# An antibody Fv against ribosome-binding factor A

The target was ribosome-binding factor A from Spirochaetota, a bacterial protein that helps the small ribosomal subunit mature. The binding site combined a helical face, an adjoining loop, and a neighbouring patch of helix, strand and loop. All structures and outcomes here were computed predictions, and none was measured in an assay.

Target sequence: MSIREERIKKSIEKEVMNLIVNGSIKDPRVPNLLTITKVTLSKDKHYSHIYITLTGTEQAKELAVKGLNNAKGFIQLNLADKLQLRYTPKIEFRLDKFEDKAELVDELLKQISDELHNGAIKSDE

Starting Fv: VH: QVQLQQSGAELVKPGASVKLSCTPSGFSITEAYMQWVKQRPEQGLEWIGRINASGGIIKYDPKFQGKATITADTSSNTAYLQLSSLTSEDTAVYYCASSVVDPGAGLYLEYWGQGTTVTVSS VL: DIEMTQSPSSLGVSVGEKVTMSCKSSQNLIDSFSGRNTLAWYQQKPGQSPKLLIYWASKRASGVPDRFTGTGSGTDFTLTISSVKAEDLAVYYCQQYYSWTLTFGAGTKLELK

Backbone model:
Amino acid sequence: MSIREERIKKSIEKEVMNLIVNGSIKDPRVPNLLTITKVTLSKDKHYSHIYITLTGTEQAKELAVKGLNNAKGFIQLNLADKLQLRYTPKIEFRLDKFEDKAELVDELLKQISDELHNGAIKSDE
Amino acid sequence: QVQLQQSGAELVKPGASVKLSCTPSGFSITEAYMQWVKQRPEQGLEWIGRINASGGIIKYDPKFQGKATITADTSSNTAYLQLSSLTSEDTAVYYCASSVVDPGAGLYLEYWGQGTTVTVSS
Amino acid sequence: DIEMTQSPSSLGVSVGEKVTMSCKSSQNLIDSFSGRNTLAWYQQKPGQSPKLLIYWASKRASGVPDRFTGTGSGTDFTLTISSVKAEDLAVYYCQQYYSWTLTFGAGTKLELK
């Protein structure tokens, strides 16, 4: 993992949090206060997964993720512009529900597998 | 399907101004760059500029600084191109185009409007 | 400014022939973050708007037939039509989007003999 990639991940986290805190994301399912716990970036830069957590019911957490993913076009435009990206990763928000290392490792391996498979197929879309 | 609907043809006199519109269907202008391209008769394509309607950031080709003004109205989902101090050199077809923010989002022009013909008669 | 040079300016072909056309940029178009070439190709048929054919130098846009192939990297790019159809008569433009100020090539006109 390059120092440049880690800087990009931090910049993604910062700009997404700015949009949320500033109320720029208008989907009513997205709360004004949540935590981004992790940002991943695939090696080909095609995918970025953004893991969130918040206080509330499981239903409220699921709705927040759906609202954020509904707004991903808007979020991606703002990331491209503010970070001056010529190629903007496809973002996807996921709920951070990992309570042990085994679950975290399994989810990361699944994401890598999906990126390898979908990268060969979906990047041609 | 995605369509970019542009306003109708304009016949204008030298020295006047004109304001062209472009309204996409199938997406919000807050999710794409909205860009403008000029094509004079029997000539190639010239990029004029673009707007990020969500952040209000606008870029112009230096050749169009002072000639073109790009704006957007997110409530009507419409981008605008205003051309001022028209001369015969402004006689052209003006296209709006959008650059989507899907994976691989870049400044390539994925969707194009039908074009608006502006004729400056002397 | 990044200059885009297309050749030839026009090209006469018969239906079923293989066609290639060139686009050269004055600067390297590889984006260092993604490693991708910031080059697009457009088709403009007579009386119509331009239509995106190829982006990132080699990716076909949705609905574009696989007879259209983009190749090349850095400064030298090629559009190939493996077997020309009558409906392919158009002007083809390349465009760089490495710079935040976009530029097009002058176009290559494809004509039927």

Numbering runs sequentially along each chain. Antibody residues are marked VH or VL, and unmarked residues belong to the target. Each round mutated the baseline, the best design so far, and was compared with it. Mutations came in groups, so explanations of their individual effects are inferences.

## The helix around Asp81

Round 1 put tyrosine in place of VH Ala32 (CDR-H1) and arginine in place of VL Lys59 (CDR-L2), and was far inferior by the score. The alanine had grazed Leu77, while the lysine had no stable contact. The variant could not be placed confidently, so the cause remained unclear.

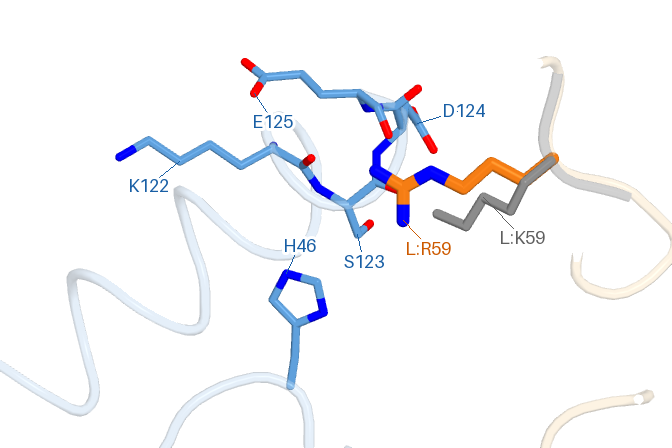
Arginine in place of VL Lys59, overlaid on the earlier pose near His46 and Lys122 to Glu125, with the old side chain gray, the new one orange and target residues blue. These views use one predicted model apiece and draw its polar contacts as dashes; the text goes by what most predictions agree on, which may be fewer bonds.

Round 2, with phenylalanine in place of VH Tyr33 (CDR-H1) and arginine in place of VH Leu107 (CDR-H3), was superior by the score and became the baseline. The ring gave up its hydrogen bond to Asp81 but added Ala80 to its packing against Leu77 and Asp81. VH Arg50 gained a salt bridge to Asp81, perhaps helped by removal of the hydroxyl. VH Arg107, replacing a leucine with no lasting contact, sat near the like-charged Arg86, an unlikely source of benefit.

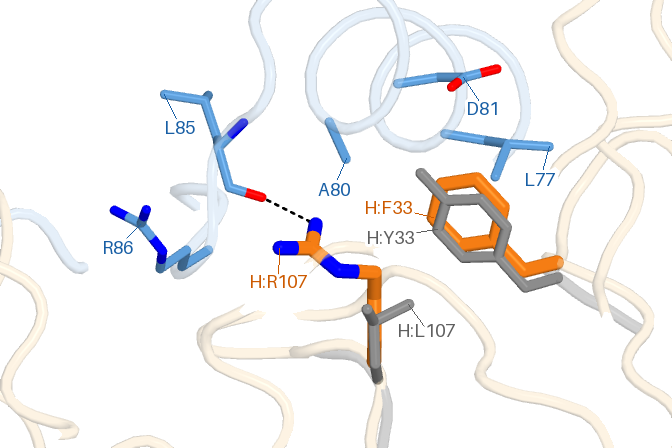
Phenylalanine in place of VH Tyr33 and arginine in place of VH Leu107, with Leu77, Ala80, Asp81 and Arg86.

Round 3 introduced threonine in place of VH Ile57 (CDR-H2), leucine in place of VH Val101 (CDR-H3) and aspartate in place of VL Ser32 (CDR-L1). It was superior by the score, and all three were kept. Threonine preserved the packing and backbone hydrogen bond to Asp81 and added a side-chain bond, while VH Asn52 gained one to Asn78. These gains may have outweighed the losses: leucine abandoned valine's contacts with Gln76, Leu77 and Thr88, and aspartate only brushed Arg4, which serine had hydrogen-bonded.

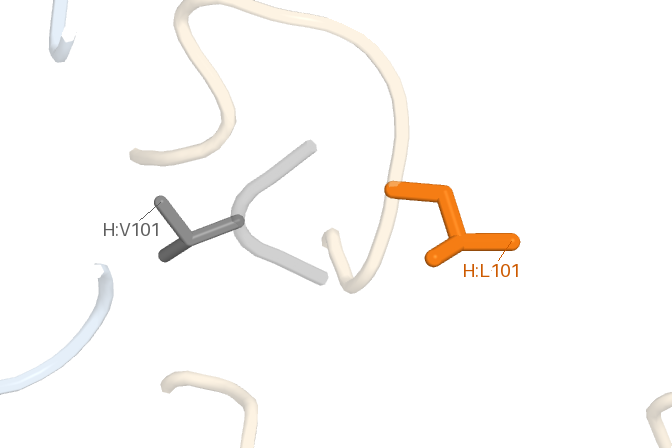
Leucine in place of VH Val101, with the old binder overlaid on the new pose and no target residue near enough to draw.

Round 4 restored tyrosine in place of VH Phe33 and isoleucine in place of VH Thr57, and proved inferior by the score. Tyrosine regained its bond to Asp81, but both hydrogen bonds from VH position 57 vanished, as did the VH Arg50 salt bridge. The carboxylate seemed better served by the threonine and arginine.

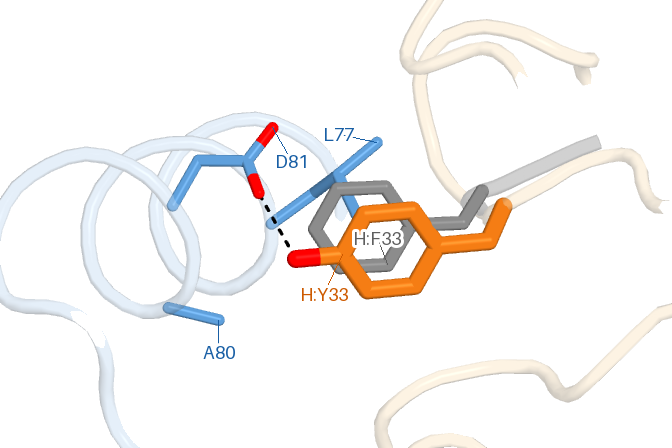
Tyrosine in place of VH Phe33, beside Leu77, Ala80 and Asp81.

## The Ile8 patch and the Arg86 loop

With alanine in place of VH Thr30 (CDR-H1) and leucine in place of VL Phe33 (CDR-L1), round 5 was inferior by the score. VH position 30 skimmed Phe74 and Leu77 either way. The phenylalanine had covered Ile8, Leu41 and Lys45, whereas leucine reached Arg4 and Ile8, suggesting that a broad ring fitted this patch better.

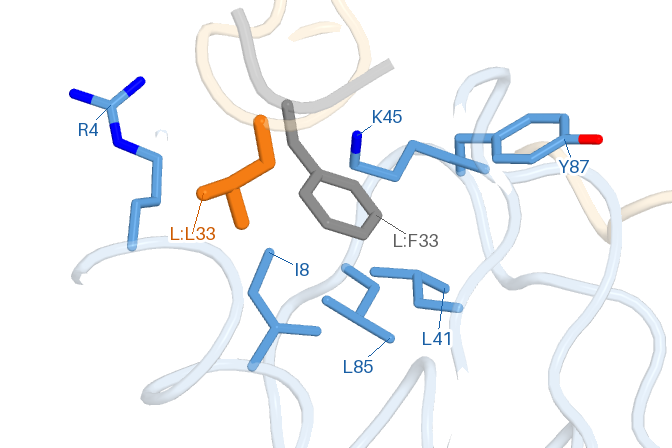
Leucine in place of VL Phe33, among Arg4, Ile8, Leu41 and Lys45.

Round 6 tried threonine in place of VH Phe33 and glutamate in place of VL Asp32. By the score, it was far inferior. Glutamate traded a glancing contact with Arg4 for a salt bridge to Arg86, but the small threonine hardly reached Leu77. The VH Arg50 salt bridge and two CDR-H2 hydrogen bonds also went, so the ring may have supported its polar neighbours.

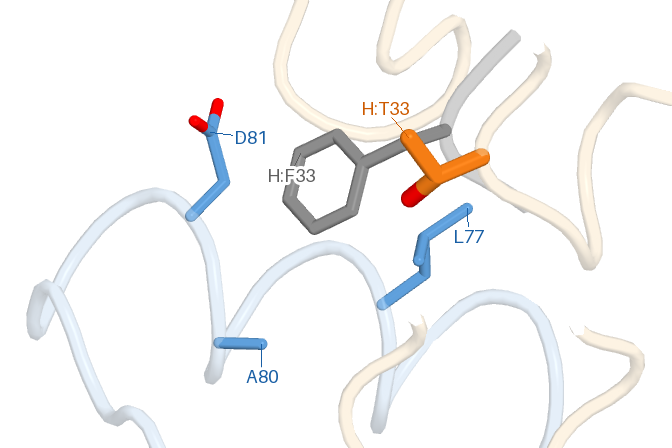
Threonine in place of VH Phe33, beside Leu77, Ala80 and Asp81.

Round 7 placed phenylalanine in place of VL Tyr98 and proline in place of VL Thr101, both in CDR-L3. Superior by the score, it became the baseline. Either ring packed against Arg86 and bonded to it through the backbone, and neither residue at VL position 101 held a contact. Proline might have stiffened the loop, but the contacts did not explain the gain.

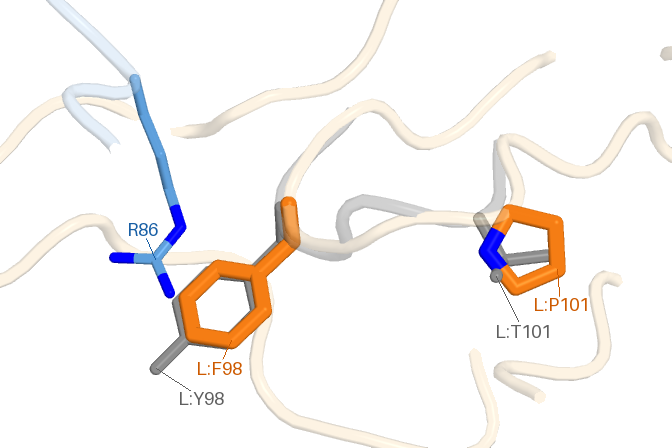
Phenylalanine in place of VL Tyr98 and proline in place of VL Thr101, with Arg86.

## The VH and VL flanks of the site

Round 8 combined tyrosine in place of VH Glu31 (CDR-H1) with lysine in place of VH Ser54 and arginine in place of VH Gly56 (both CDR-H2), and came out far inferior by the score. Tyrosine extended the packing from Gly73 to Phe74, but lysine lost serine's hydrogen bond to Asn78. Arginine lost glycine's light touch on Asp81, and VH Thr57 lost its packing and backbone bond there, hinting at a distorted turn.

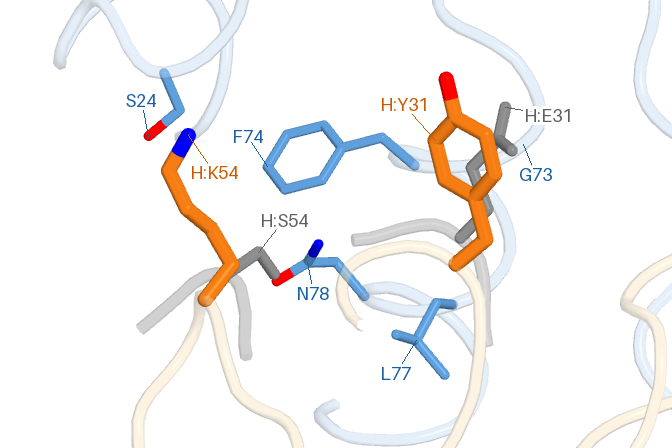
Tyrosine in place of VH Glu31 and lysine in place of VH Ser54, near Gly73, Phe74 and Asn78.

Threonine in place of VL Phe33 and lysine in place of VL Trp56 (CDR-L2) made round 9 inferior by the score. Of the ring's partners, Ile8, Leu41, Lys45 and Pro89, threonine kept only Ile8. Lysine packed against Tyr87 as tryptophan had, though VL Arg36 lost its hydrogen bond to that residue. Reduced hydrophobic coverage was a plausible cost.

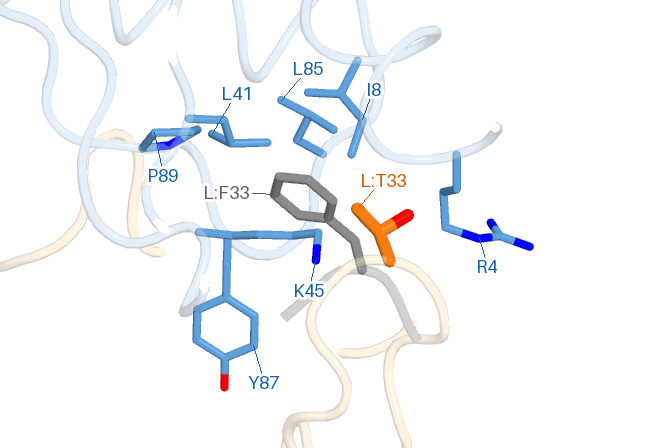
Threonine in place of VL Phe33, with Ile8, Leu41, Lys45 and Pro89.

Round 10, with arginine in place of VH Phe33 and serine in place of VL Asp31 (CDR-L1), was far inferior by the score. No reliable pose emerged. The mutations put a charge where a ring had met Leu77 and Ala80, and removed the aspartate that paired with Arg86. Either could have mattered.

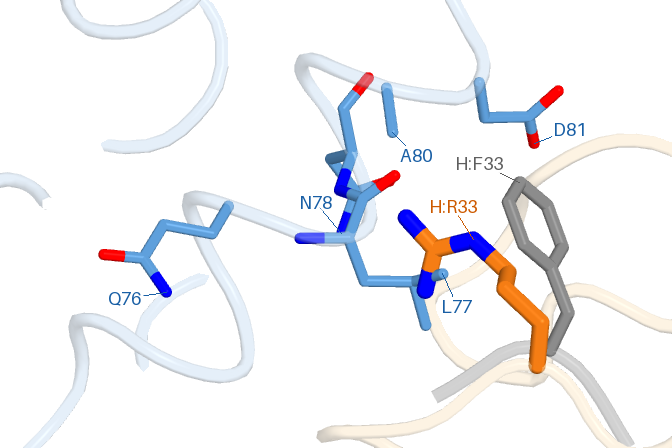
Arginine in place of VH Phe33, overlaid on the earlier pose near Leu77, Ala80 and Asp81.

Round 11 brought serine in place of VH Gly56, lysine in place of VH Gly104 (CDR-H3) and glutamate in place of VL Asp31. The result was far inferior by the score. Glutamate still lay against Arg86 but formed no salt bridge, so charge alone appeared insufficient. Lysine, like the glycine, only grazed Thr88. Serine made no lasting contact, and VH Thr57 again lost its packing and backbone bond to Asp81.

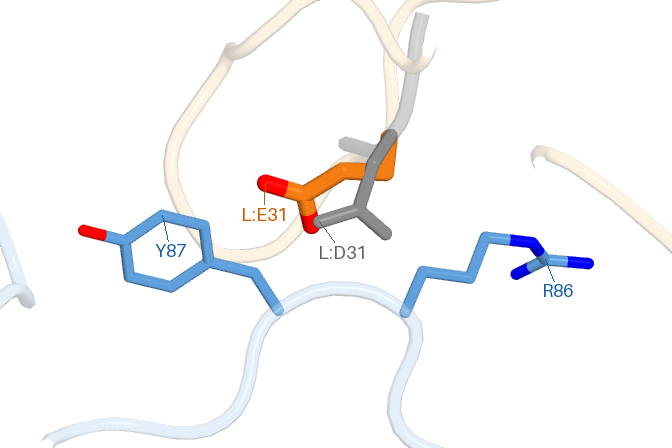
Glutamate in place of VL Asp31, beside Arg86 and Tyr87.

Round 12 used isoleucine in place of VH Phe33, tyrosine in place of VL Phe33 and tyrosine in place of VL Phe98, and was far inferior by the score. Isoleucine held Leu77 but not Ala80 or Asp81. VL Tyr33 gained Arg4 while leaving Leu41 and Pro89, perhaps because its hydroxyl suited that nonpolar surface poorly. VL position 98 kept its contacts with Arg86.

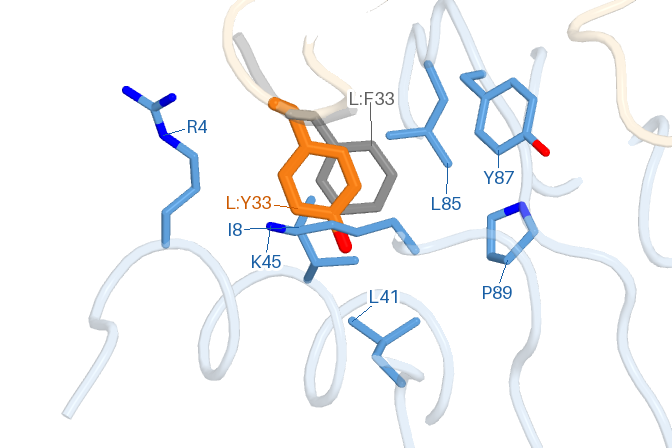
Tyrosine in place of VL Phe33, among Arg4, Ile8, Leu41, Lys45 and Pro89.

## Around Asn78 and Tyr87

In round 13, phenylalanine in place of VH Asn52 (CDR-H2) and threonine in place of VL Arg36 (CDR-L1) gave a design far inferior by the score. The ring packed against the helix but could not replace asparagine's hydrogen bonds to Asn78 and Asp81. Threonine still touched Tyr87, without arginine's bonds to it and to the Asp44 backbone. Packing apparently could not substitute for these polar links.

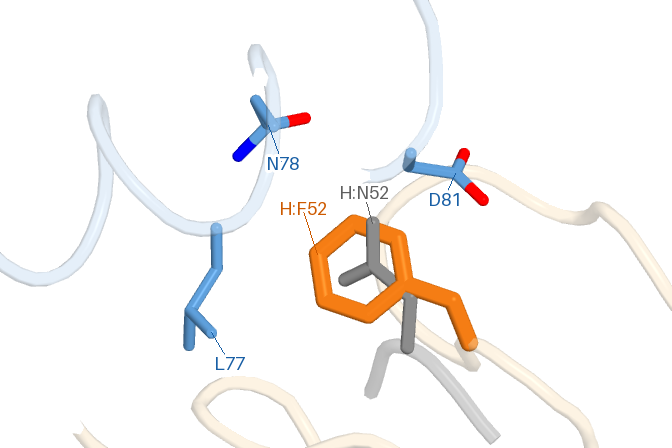
Phenylalanine in place of VH Asn52, with Leu77, Asn78 and Asp81.

Round 14 paired leucine in place of VH Phe33 with arginine in place of VH Gly56, and was inferior by the score. Leucine, like isoleucine, retained only Leu77. Arginine found no steady partner, and VH Thr57 lost the same Asp81 contacts as with every replacement of this glycine. A new salt bridge between VH Asp102 and Lys90 evidently did not compensate.

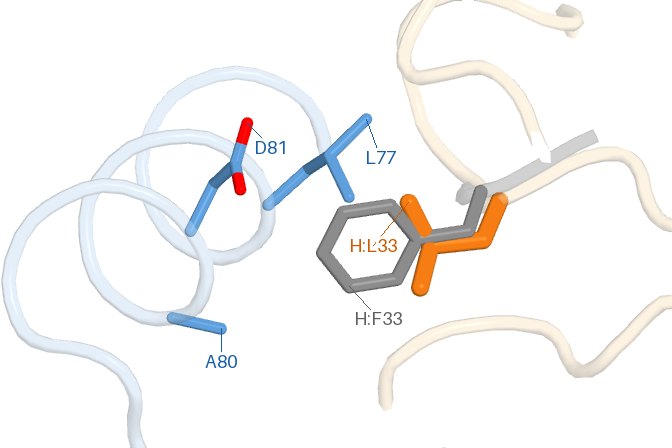
Leucine in place of VH Phe33, beside Leu77, Ala80 and Asp81.

Round 15 set valine in place of VH Ile29 (CDR-H1) and arginine in place of VL Tyr97 (CDR-L3). The score rated it inferior. Valine brushed Leu77 as isoleucine had. Arginine turned a faint contact with Arg86 into a hydrogen bond to its backbone, but VH Arg107 lost its bond to the Gln84 backbone. Positive charge may have become too crowded here.

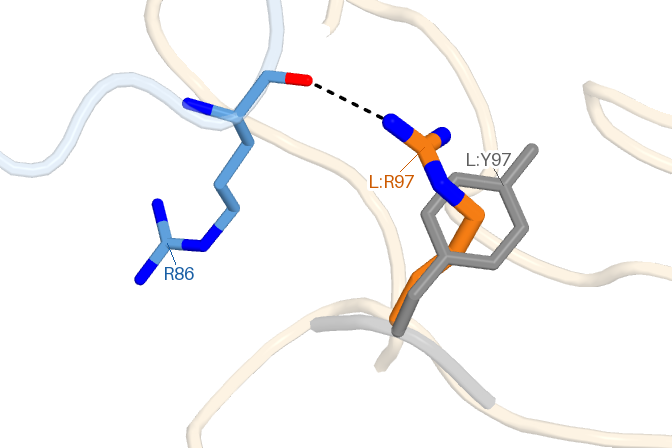
Arginine in place of VL Tyr97, beside Arg86.

Round 16, with proline in place of VH Ser54 and asparagine in place of VL Arg36, was far inferior by the score. Proline added packing on Leu77 to that on Phe74 but could not donate a hydrogen bond to Asn78. The shorter asparagine barely reached His46 and Tyr87, losing both of arginine's bonds. Missing hydrogen bonds again offered a likely explanation.

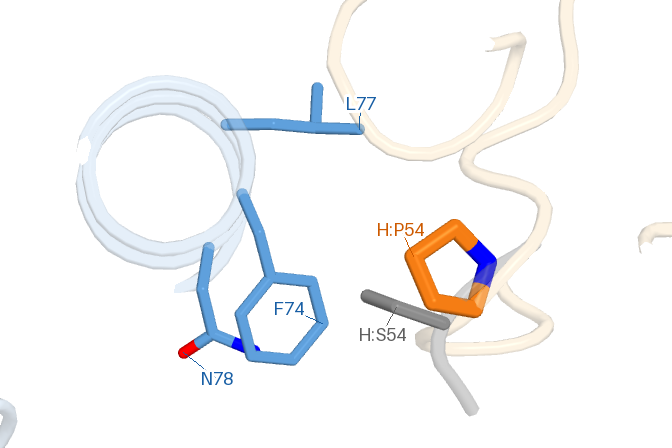
Proline in place of VH Ser54, with Phe74, Leu77 and Asn78.

## The whole interface

The best design came from round 7 and was far superior to the start by the score, with a confidently predicted interface. It carried VH Phe33, Thr57, Leu101 and Arg107, and VL Asp32, Phe98 and Pro101. In its model, VL Asp32 formed a salt bridge with Arg4.

Final Fv: VH: QVQLQQSGAELVKPGASVKLSCTPSGFSITEAFMQWVKQRPEQGLEWIGRINASGGTIKYDPKFQGKATITADTSSNTAYLQLSSLTSEDTAVYYCASSVLDPGAGRYLEYWGQGTTVTVSS VL: DIEMTQSPSSLGVSVGEKVTMSCKSSQNLIDDFSGRNTLAWYQQKPGQSPKLLIYWASKRASGVPDRFTGTGSGTDFTLTISSVKAEDLAVYYCQQYFSWPLTFGAGTKLELK

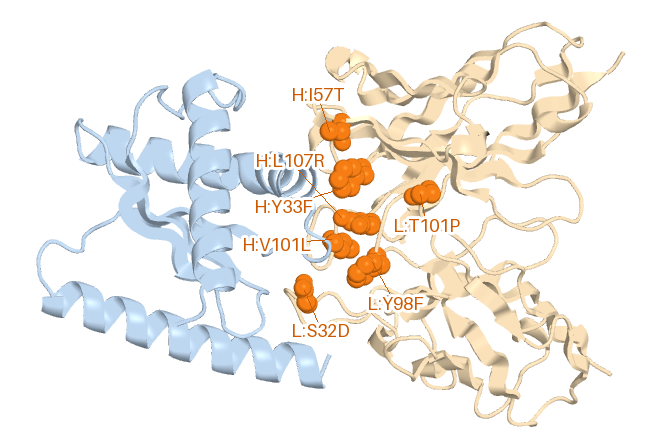
The final complex, with the target pale blue, the binder pale orange and side chains that differ from the start as orange spheres.

On the helix, the predictions favored phenylalanine at VH position 33, covering Leu77 and Ala80, alongside polar partners for Asn78 and Asp81: VH Arg50, Asn52, Ser54 and Thr57. Glycine at VH position 56 seemed to keep that turn in position.

Across the rest of the site, they favored phenylalanine at VL position 33 for Ile8, Leu41 and Pro89, a short acidic side chain at VL position 31 and a ring at VL position 98 for Arg86, and the long reach of VL Arg36 to Asp44 and Tyr87.

Although no mutation was tested alone, the predictions argued against shrinking either phenylalanine at position 33 or making it polar, replacing VH Gly56, adding more positive charge beside Arg86, and trading the hydrogen bonds to Asn78 and Asp81 for bulk.